# Mutations in a nanobody against a SiaC family protein

The target was a SiaC family regulatory phosphoprotein domain-containing protein from unclassified Flavobacteriales.

Target sequence: MINLYIEQTHKTPEIDFNLSSGKMSISGVSVPENAHEFYFPVIEWLQKNIAEFACENCELDCKISYLNTSSLQFLGDIFFLVDSLKSKISEKAISINWYYDSYDSDMKETGADFKDIIDINFNLKEVKIT

Starting nanobody (numbered sequentially, not by an antibody scheme): QVQLVESGGGMVQPGGSLRLSCAASGFLRGGYEDSWVRRAPGKGPEWVSTINVDSGSTSYADSVKGRFTISRDNAKNTLYLQMNSLKPEDTALYYCARSPIFLGEPRKEHWGQGTQVTVSS

In silico complex, binder last:
């Protein structure tokens, strides 16, 4: 019932946040020319609606193949909002999964940096090219 | 791994100068508030100075205004504290602290191990 869906473009990711099911995803590429313009509505939506989270589990999948520097701050804001659910449900029931291609050391390092500053489960998931 | 490492402490005579450094690793570039905090023997922590990493805005405790200068080298991800006209009451263990800014506010403060500054004749 409480959901946000934004269709991906060649410059912006798909956003698929379902607070009723606890299933959330960010997928694609994030290279918006104006990252604030793209992400501000997403963050506002989370701020407005996250208090009505009613599931016992939350899982955010981040499958971003490429991102620009300006997107990082807004991803951090999103991750912090998901982290704040630990005041409502068990910290062990909240996970962020950061997917990175095995050859993408920059994306791996970015995920490792987020993992170091986020309290909930932050899982680095290597994707091997087959 | 997030790490903050202070250096540049030591012994100095009253009126002398020291420059403290804080090297950061394992942090995202940008989106931080950096501070120096000191703890004198037998005292609680005392805030010294803060710099906003993005705006460059600085602030100082009254006790150090005009003598201490906070700065950053963004290319090296290093925080500095230039301390001039040092006094015996500046003797303390000096820590750098870094707080990522989430939703416009500093959060989840990270600390270094500290570097000792001793001002005595």
């Amino acid at each position: 019932m409480i959901n946000l869906y934004i269709e991906q473009t060649h410059k912006t990711p798909e956003i698929d946040f379902n607070l009723s099911s606890g299933k959330m995803s960010i997928s694609g590429v994030s290279v918006p020319e104006n990252a604030h313009e793209f992400y501000f509505p997403v963050i506002e939506w989370l701020q407005k609606n996250i208090a009505e989270f009613a599931c016992e589990n939350c899982e955010l999948d981040c499958k971003i193949s490429y991102l620009n520097t300006s997107s990082l701050q807004f991803l951090g804001d999103i991750f912090f909002l998901v982290d704040s659910l630990k005041s409502k449900i068990s910290e062990k029931a909240i996970s962020i999964n950061w997917y990175y291609d095995s050859y993408d050391s920059d994306m791996k390092e970015t995920g490792a940096d987020f993992k170091d500053i986020i309290d909930i489960n932050f899982n680095l998931k290597e994707v091997k090219i087959t | 791994q997030v790490q903050l490492v202070e250096s540049g402490g030591g012994m100095v005579q009253p009126g002398g100068s020291l420059r403290l450094s804080c090297a950061a690793s394992g942090f995202l570039r940008g989106g931080y508030e950096d501070s120096w905090v000191r703890r004198a023997p037998g005292k609680g922590p005392e805030w010294v100075s803060t710099i906003n990493v993005d705006s460059g805005s600085t602030s100082y405790a009254d006790s150090v205004k005009g003598r201490f200068t906070i700065s950053r080298d963004n290319a090296k991800n290093t925080l500095y504290l230039q301390m001039n006209s040092l006094k015996p009451e500046d003797t303390a263990l000096y820590y750098c602290a870094r707080s990522p800014i989430f939703l416009g506010e500093p959060r989840k403060e990270h600390w270094g191990q500290g570097t000792q500054v001793t001002v005595s004749s």

All structures and effects came from a model's prediction and assessment of the interface, not from measurement.

1. The model said that L103F weakened the interface with the target. In the starting design, which served as the parent, L103 in CDR3 lay against target D77, F80 and L81 and made a backbone hydrogen bond to D77. The mutant could not be placed on the target with confidence. Phenylalanine is also hydrophobic, so the site may have needed the smaller, branched shape of leucine.

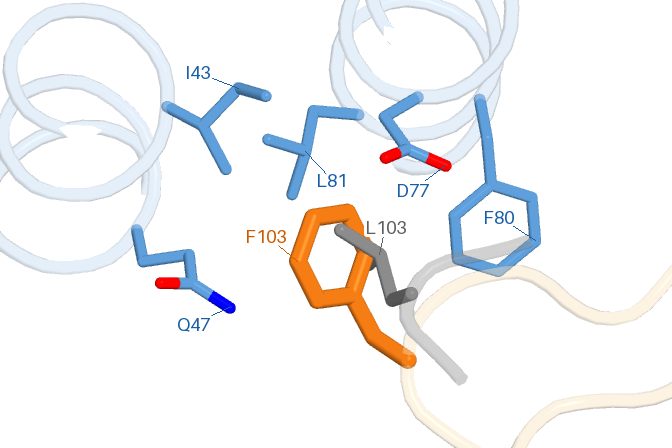
Binder L103F beside target Q47, D77, F80 and L81, with the old side chain gray, the new one orange and target residues blue. In every panel, a dashed line is a polar contact in that particular model; a bond that most other predictions lack is treated as absent in the text.

2. The predicted effect of F102S on binding was negative. In the parent, F102 in CDR3 covered target G76, F80, I117 and I118, a nonpolar patch where the glycine probably left room for a ring. A small, polar serine would leave most of that surface bare. No reliable binding mode emerged, and the parent was kept.

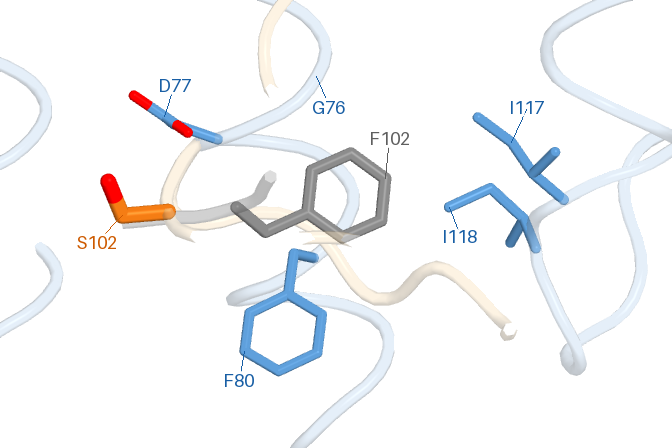
Binder F102S overlaid on the parent's pose, with target G76, F80, I117 and I118.

3. Introducing F102I into the binder decreased its predicted affinity for the target. Isoleucine kept the position nonpolar, yet the mutant's placement was uncertain, and it was dropped. Hydrophobicity alone seemed insufficient: a short, β-branched chain probably could not span the patch from target G76 to I118 as the flat ring had.

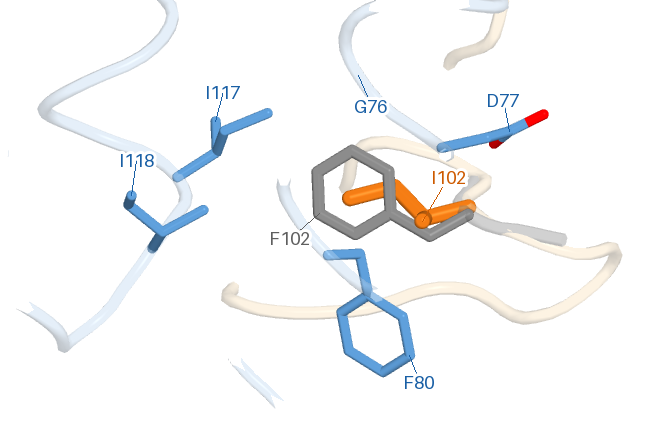
Binder F102I with target G76, F80, I117 and I118.

4. When R29K and R107L were introduced together, the computed verdict for binding was impairment. In the parent, R29 in CDR1 rested on target T69 and L72, and R107 in CDR3 on target F80. The mutations removed both flat guanidinium groups and one positive charge. With no dependable structure for the mutant, the loss could not be assigned to either, and neither was kept.

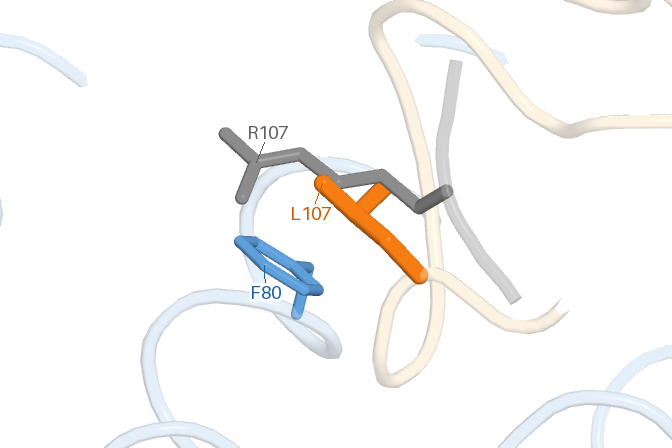
Binder R107L overlaid on the parent's pose, with target F80.

5. With F102H, the modelled complex seemed more loosely bound. Histidine retained a flat ring at the position that had faced target G76, F80, I117 and I118, but the model found no convincing arrangement. The smaller, more polar imidazole was presumably a poor match for nonpolar side chains that offered it no hydrogen bonds. The parent kept F102.

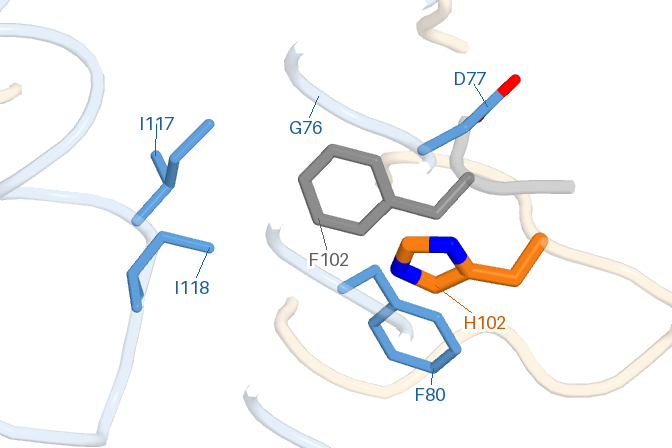
Binder F102H superimposed on the parent's pose, with target G76, F80, I117 and I118.

6. As for R107K, predicted binding was essentially unaffected. Lysine lay against target F80, as arginine had. This suggested that the contact did not require the guanidinium group, and that another long, positively charged side chain could serve. With nothing gained, the parent retained R107.

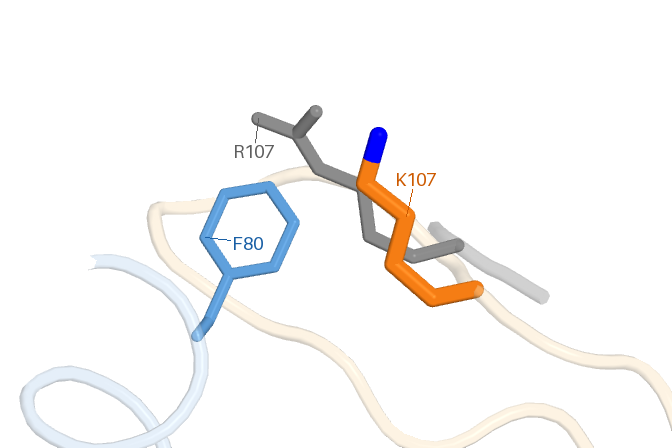
Binder R107K beside target F80.

7. According to the model, R29L with P100V weakened the interface. Binder R29 had contacted target T69 and L72, while P100 in CDR3 had sat against target I117. The mutant had no trustworthy docking from which to read new contacts. Losing either the reach and charge of arginine or the backbone restraint of proline could have been responsible, and both mutations were discarded.

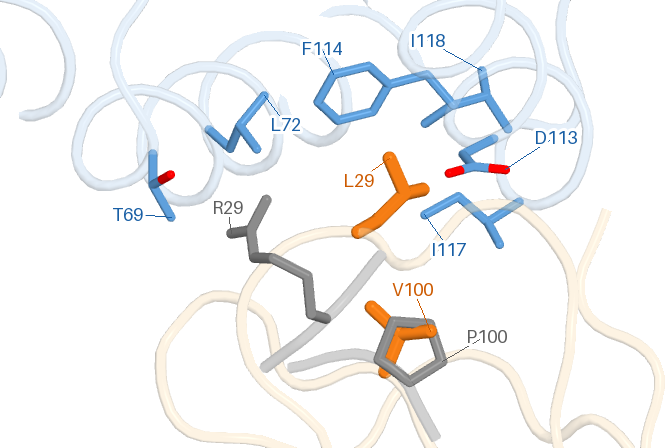
Binder R29L and P100V overlaid on the parent's pose, with target T69, L72, D113, F114 and I117.

8. The combined effect of F102H and L103K on modelled binding was negative. The pair put a polar ring and a charge where two hydrophobic residues had met target F80 and its neighbours, and the binding mode became uncertain. F102H had already been unfavorable alone, so the result said little about lysine itself. The parent stood.

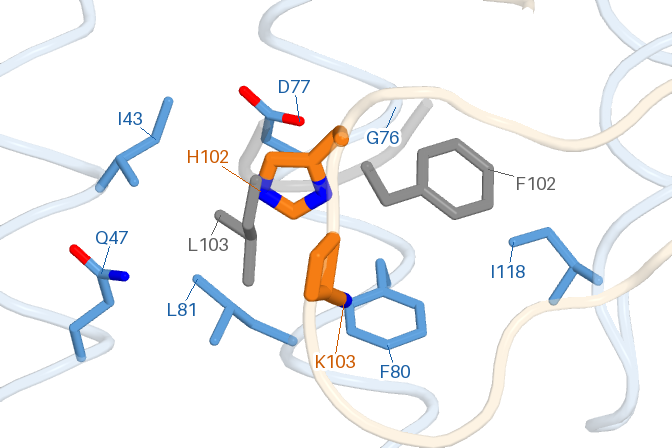
Binder F102H and L103K overlaid on the parent's pose, with target G76, D77, F80, L81 and I118.

9. Introducing E33Y lowered the binder's expected affinity. E33 in CDR1 had made no consistent contact with the target, and the tyrosine mutant could not be positioned reliably, so the contacts did not explain the result. An indirect effect on loop shape or charge was possible. The parent kept E33.

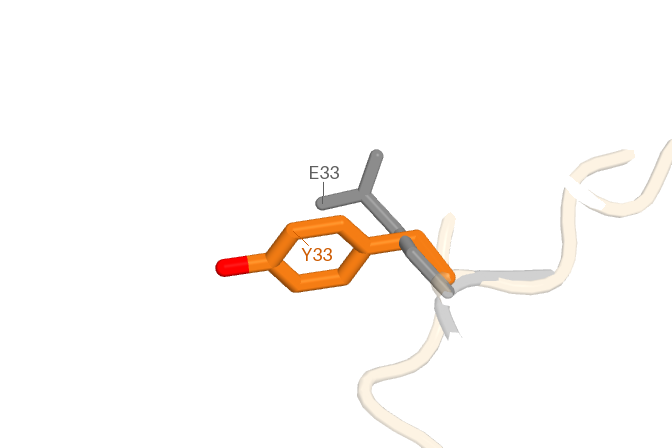
Binder E33Y overlaid on the parent's pose, with no target residue near enough to draw.

10. Once F27Y and L103G were introduced, the model's verdict was impaired binding. F27 in CDR1 had only grazed target D113, whereas binder L103 had engaged target D77, F80 and L81. Glycine removed that side chain and would loosen the loop, making it the likelier cause. However, the mutations were not separated, and the complex was too uncertain to interpret. Neither was carried forward.

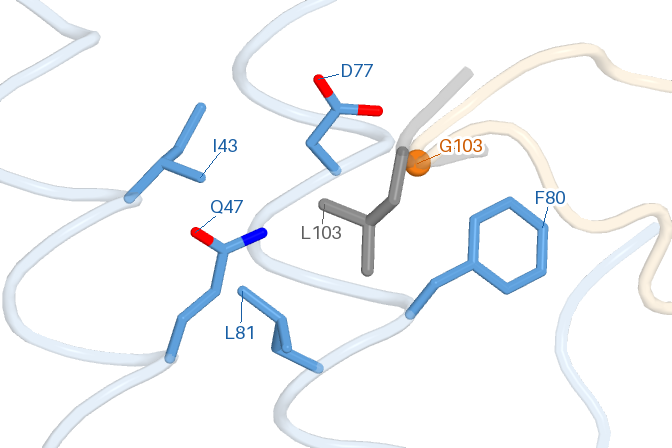
Binder L103G with target Q47, D77, F80 and L81.

11. With L103R, the complex appeared less tightly bound in the prediction. Arginine could in principle have paired with target D77, but no credible binding mode supported that. A charged group was probably a poor replacement for leucine against target F80 and L81, and the mutant was set aside.

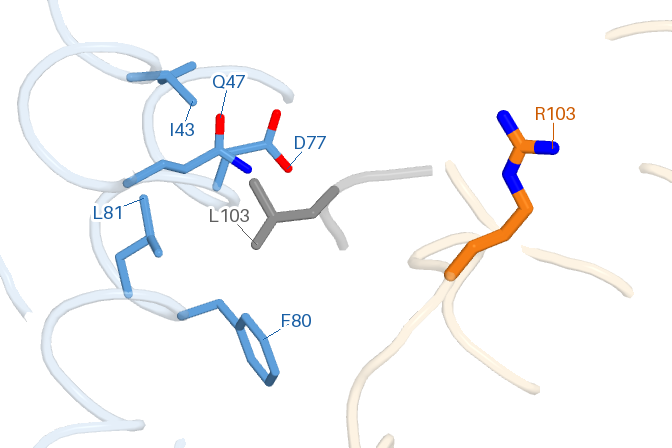
Binder L103R superimposed on the parent's pose, with target Q47, D77, F80 and L81.

12. In the case of F102W with L103Y, predicted binding suffered. Both CDR3 residues that had contacted the target helix from G76 to L81 became larger, and the model no longer settled on a placement. Crowding was a plausible reason, although the share of each mutation was unknown. The parent was unchanged.

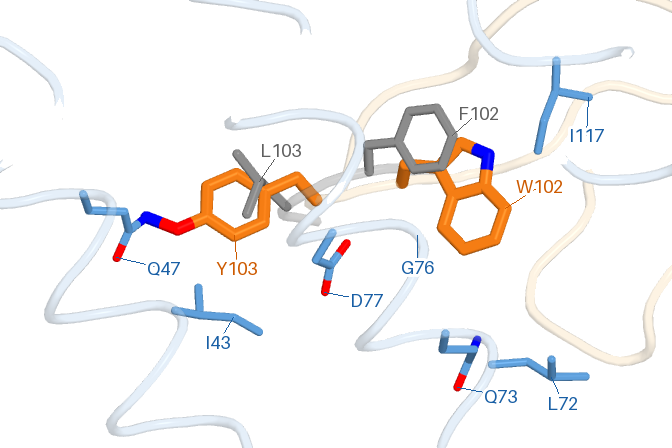
Binder F102W and L103Y with target Q47, L72, Q73, G76, D77 and I117.

13. The model said that G30I greatly strengthened the interface. G30 in CDR1 had made no lasting contact, whereas isoleucine lay against target L72 and Q73. Binder G31 and I101 also gained backbone hydrogen bonds to target Q73, so that CDR1 and CDR3 now held the same residue. The new side chain probably both buried nonpolar surface and steadied a flexible pair of glycines. This mutant became the parent.

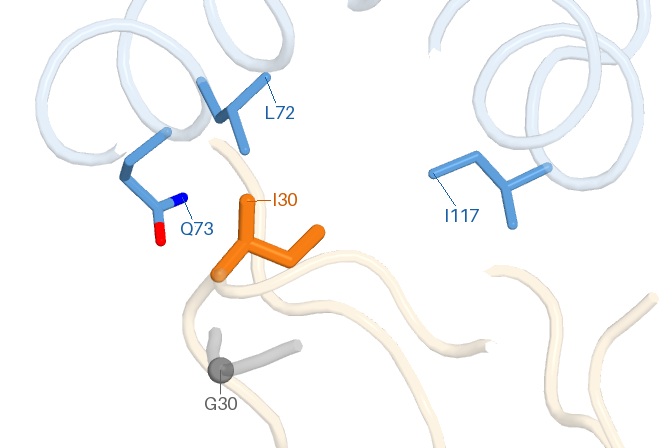
Binder G30I with target L72, Q73 and I117.

14. The computed effect of L103N on binding was strongly negative. Leucine had kept its contacts with target D77, F80 and L81 in the new parent, and without it the binder could not be placed reliably, even with I30 present. Asparagine is close to leucine in size and branching but is polar, which suggested that the site needed hydrophobic character as well as shape. L103 stayed.

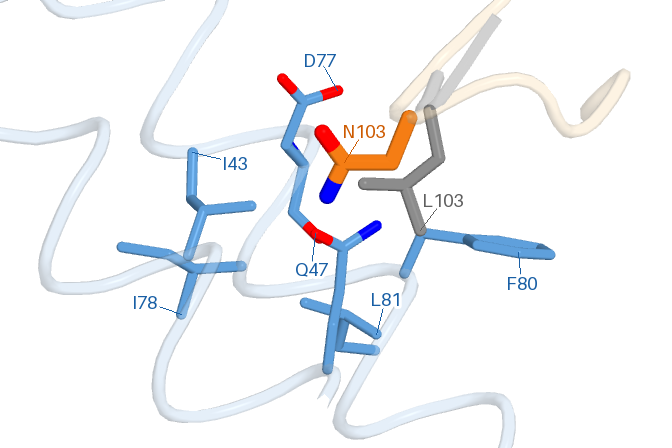
Binder L103N overlaid on the parent's pose, with target D77, I78, F80 and L81.

15. Introducing G31P and D54G together increased the binder's predicted affinity. In CDR1, position 31 exchanged its backbone hydrogen bond to target Q73 for proline contacts with target L72 and Q73. Binder R29 left target T69, formed a salt bridge with target D106 and lay along E109 and T110. Meanwhile, binder L28 lost target F114, and binder I30 lost target L72. Position 54 in CDR2 had no persistent contact before or after. Proline may have shaped CDR1 so that R29 reached the acidic residues, although a contribution from D54G could not be excluded. Both mutations were carried into the new parent.

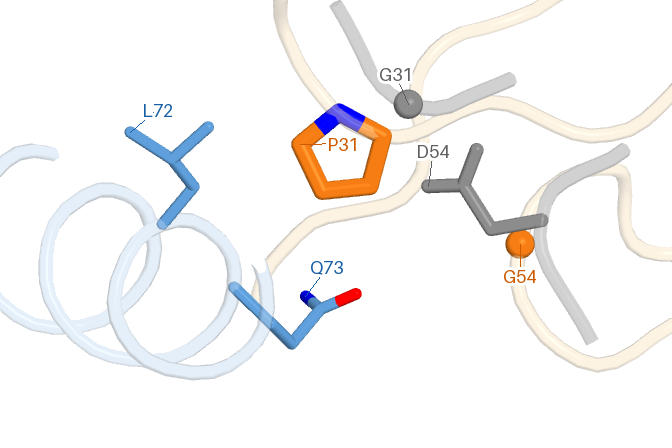
The G31P and D54G mutant with the previous binder overlaid on its pose, showing target L72 and Q73.

16. When L103R and R107W were introduced, the predicted verdict was severe impairment. In the parent, L103 met target D77, F80 and L81, and R107 lay across target F80 and I117. The mutant gave no dependable complex and was dropped. L103R alone had been unfavorable in an earlier parent, so it probably contributed, but the tryptophan could not be judged separately.

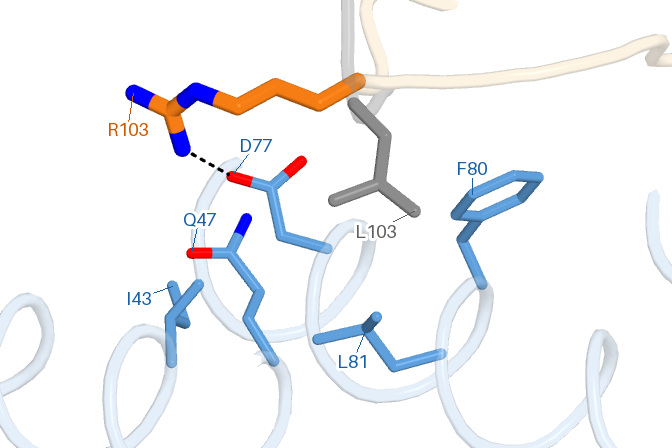
Binder L103R with target Q47, D77, F80 and L81.

17. With P31R, the predicted complex seemed more loosely bound. Arginine touched target Q73 and restored the backbone hydrogen bond to it, but the binder shifted. Binder L28 regained target F114, and binder I30 returned to target L72 and Q73, while binder R29 lost its salt bridge to target D106 and its contacts with E109 and T110. Much of the earlier rearrangement was thus reversed with G54 still in the binder, which supported proline as its source. The parent kept P31.

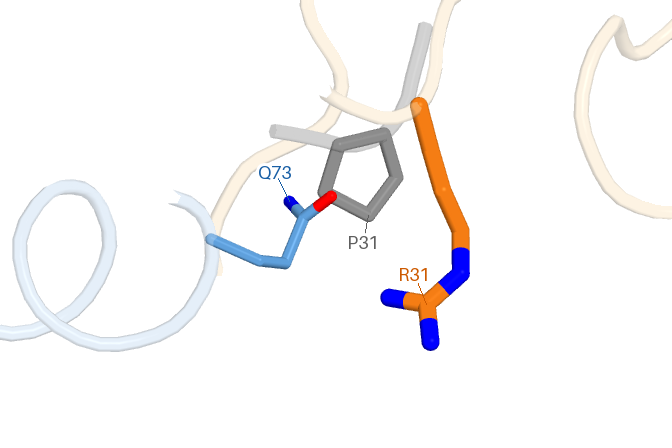
Binder P31R with the parent overlaid on the mutant's pose, showing target Q73.

18. As for F27E, modelled binding was about the same. The phenylalanine in CDR1 had only brushed target D113, and the glutamate sat near the like charge of target E109. The ring apparently contributed little, and any repulsion seemed small or offset. The mutation was not adopted.

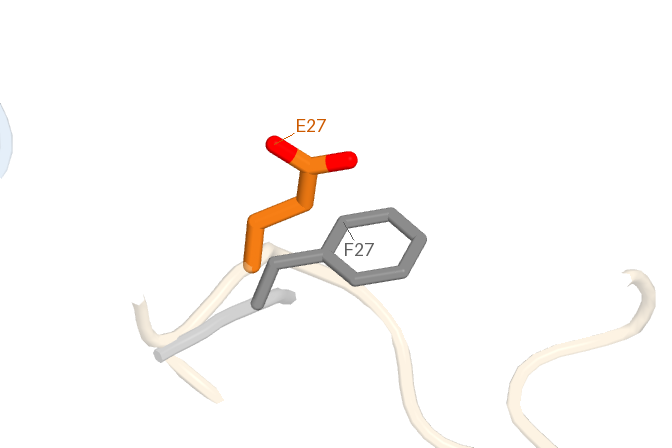
Binder F27E, with no target residue near enough to draw.

The best design carried G30I, G31P and D54G. It was predicted to bind far better than the starting nanobody, with moderate confidence in the modelled interface.

Final sequence: QVQLVESGGGMVQPGGSLRLSCAASGFLRIPYEDSWVRRAPGKGPEWVSTINVGSGSTSYADSVKGRFTISRDNAKNTLYLQMNSLKPEDTALYYCARSPIFLGEPRKEHWGQGTQVTVSS

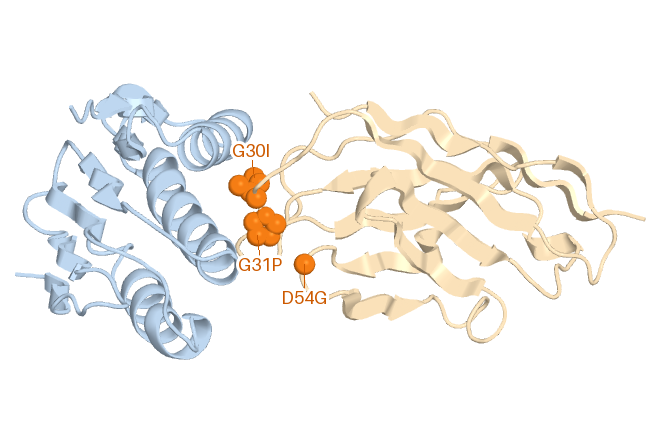
The whole final complex, with the target pale blue, the binder pale orange and the mutated side chains as orange spheres.

Overall, the predictions favored a hydrophobic CDR3 set against the target's helices. Binder F102 covered target Q73, G76, F80, F114 and I117 in the final model, and serine, isoleucine and histidine each fared worse, pointing to a need for a nonpolar aromatic ring. Binder L103 met target D77, F80 and L81 and hydrogen-bonded to D77 through its backbone. Phenylalanine, arginine and asparagine each fared worse there, pointing to a medium-sized aliphatic chain. Around this pair, binder P100 and K108 touched target I117, and K108 also bonded to the backbone of target D116. Binder R107 rested on target F80 and I117, and lysine had been tolerated at that position in the starting design.

In CDR1, the predictions favored nonpolar, conformationally restricted residues over the two glycines. Isoleucine at position 30 gave the largest gain and ended up against target D113, F114 and I117. Proline at position 31 covered target L72 and Q73 and appeared to help binder R29 form salt bridges with target D106 and E109, a role suited to a long, basic side chain. Binder position 27 tolerated glutamate, and the value of G54 remained unresolved. The predictions argued against polar or charged replacements at binder positions 102 and 103, enlarging both together, arginine at position 31, and tyrosine at position 33, where a residue without consistent target contacts still mattered.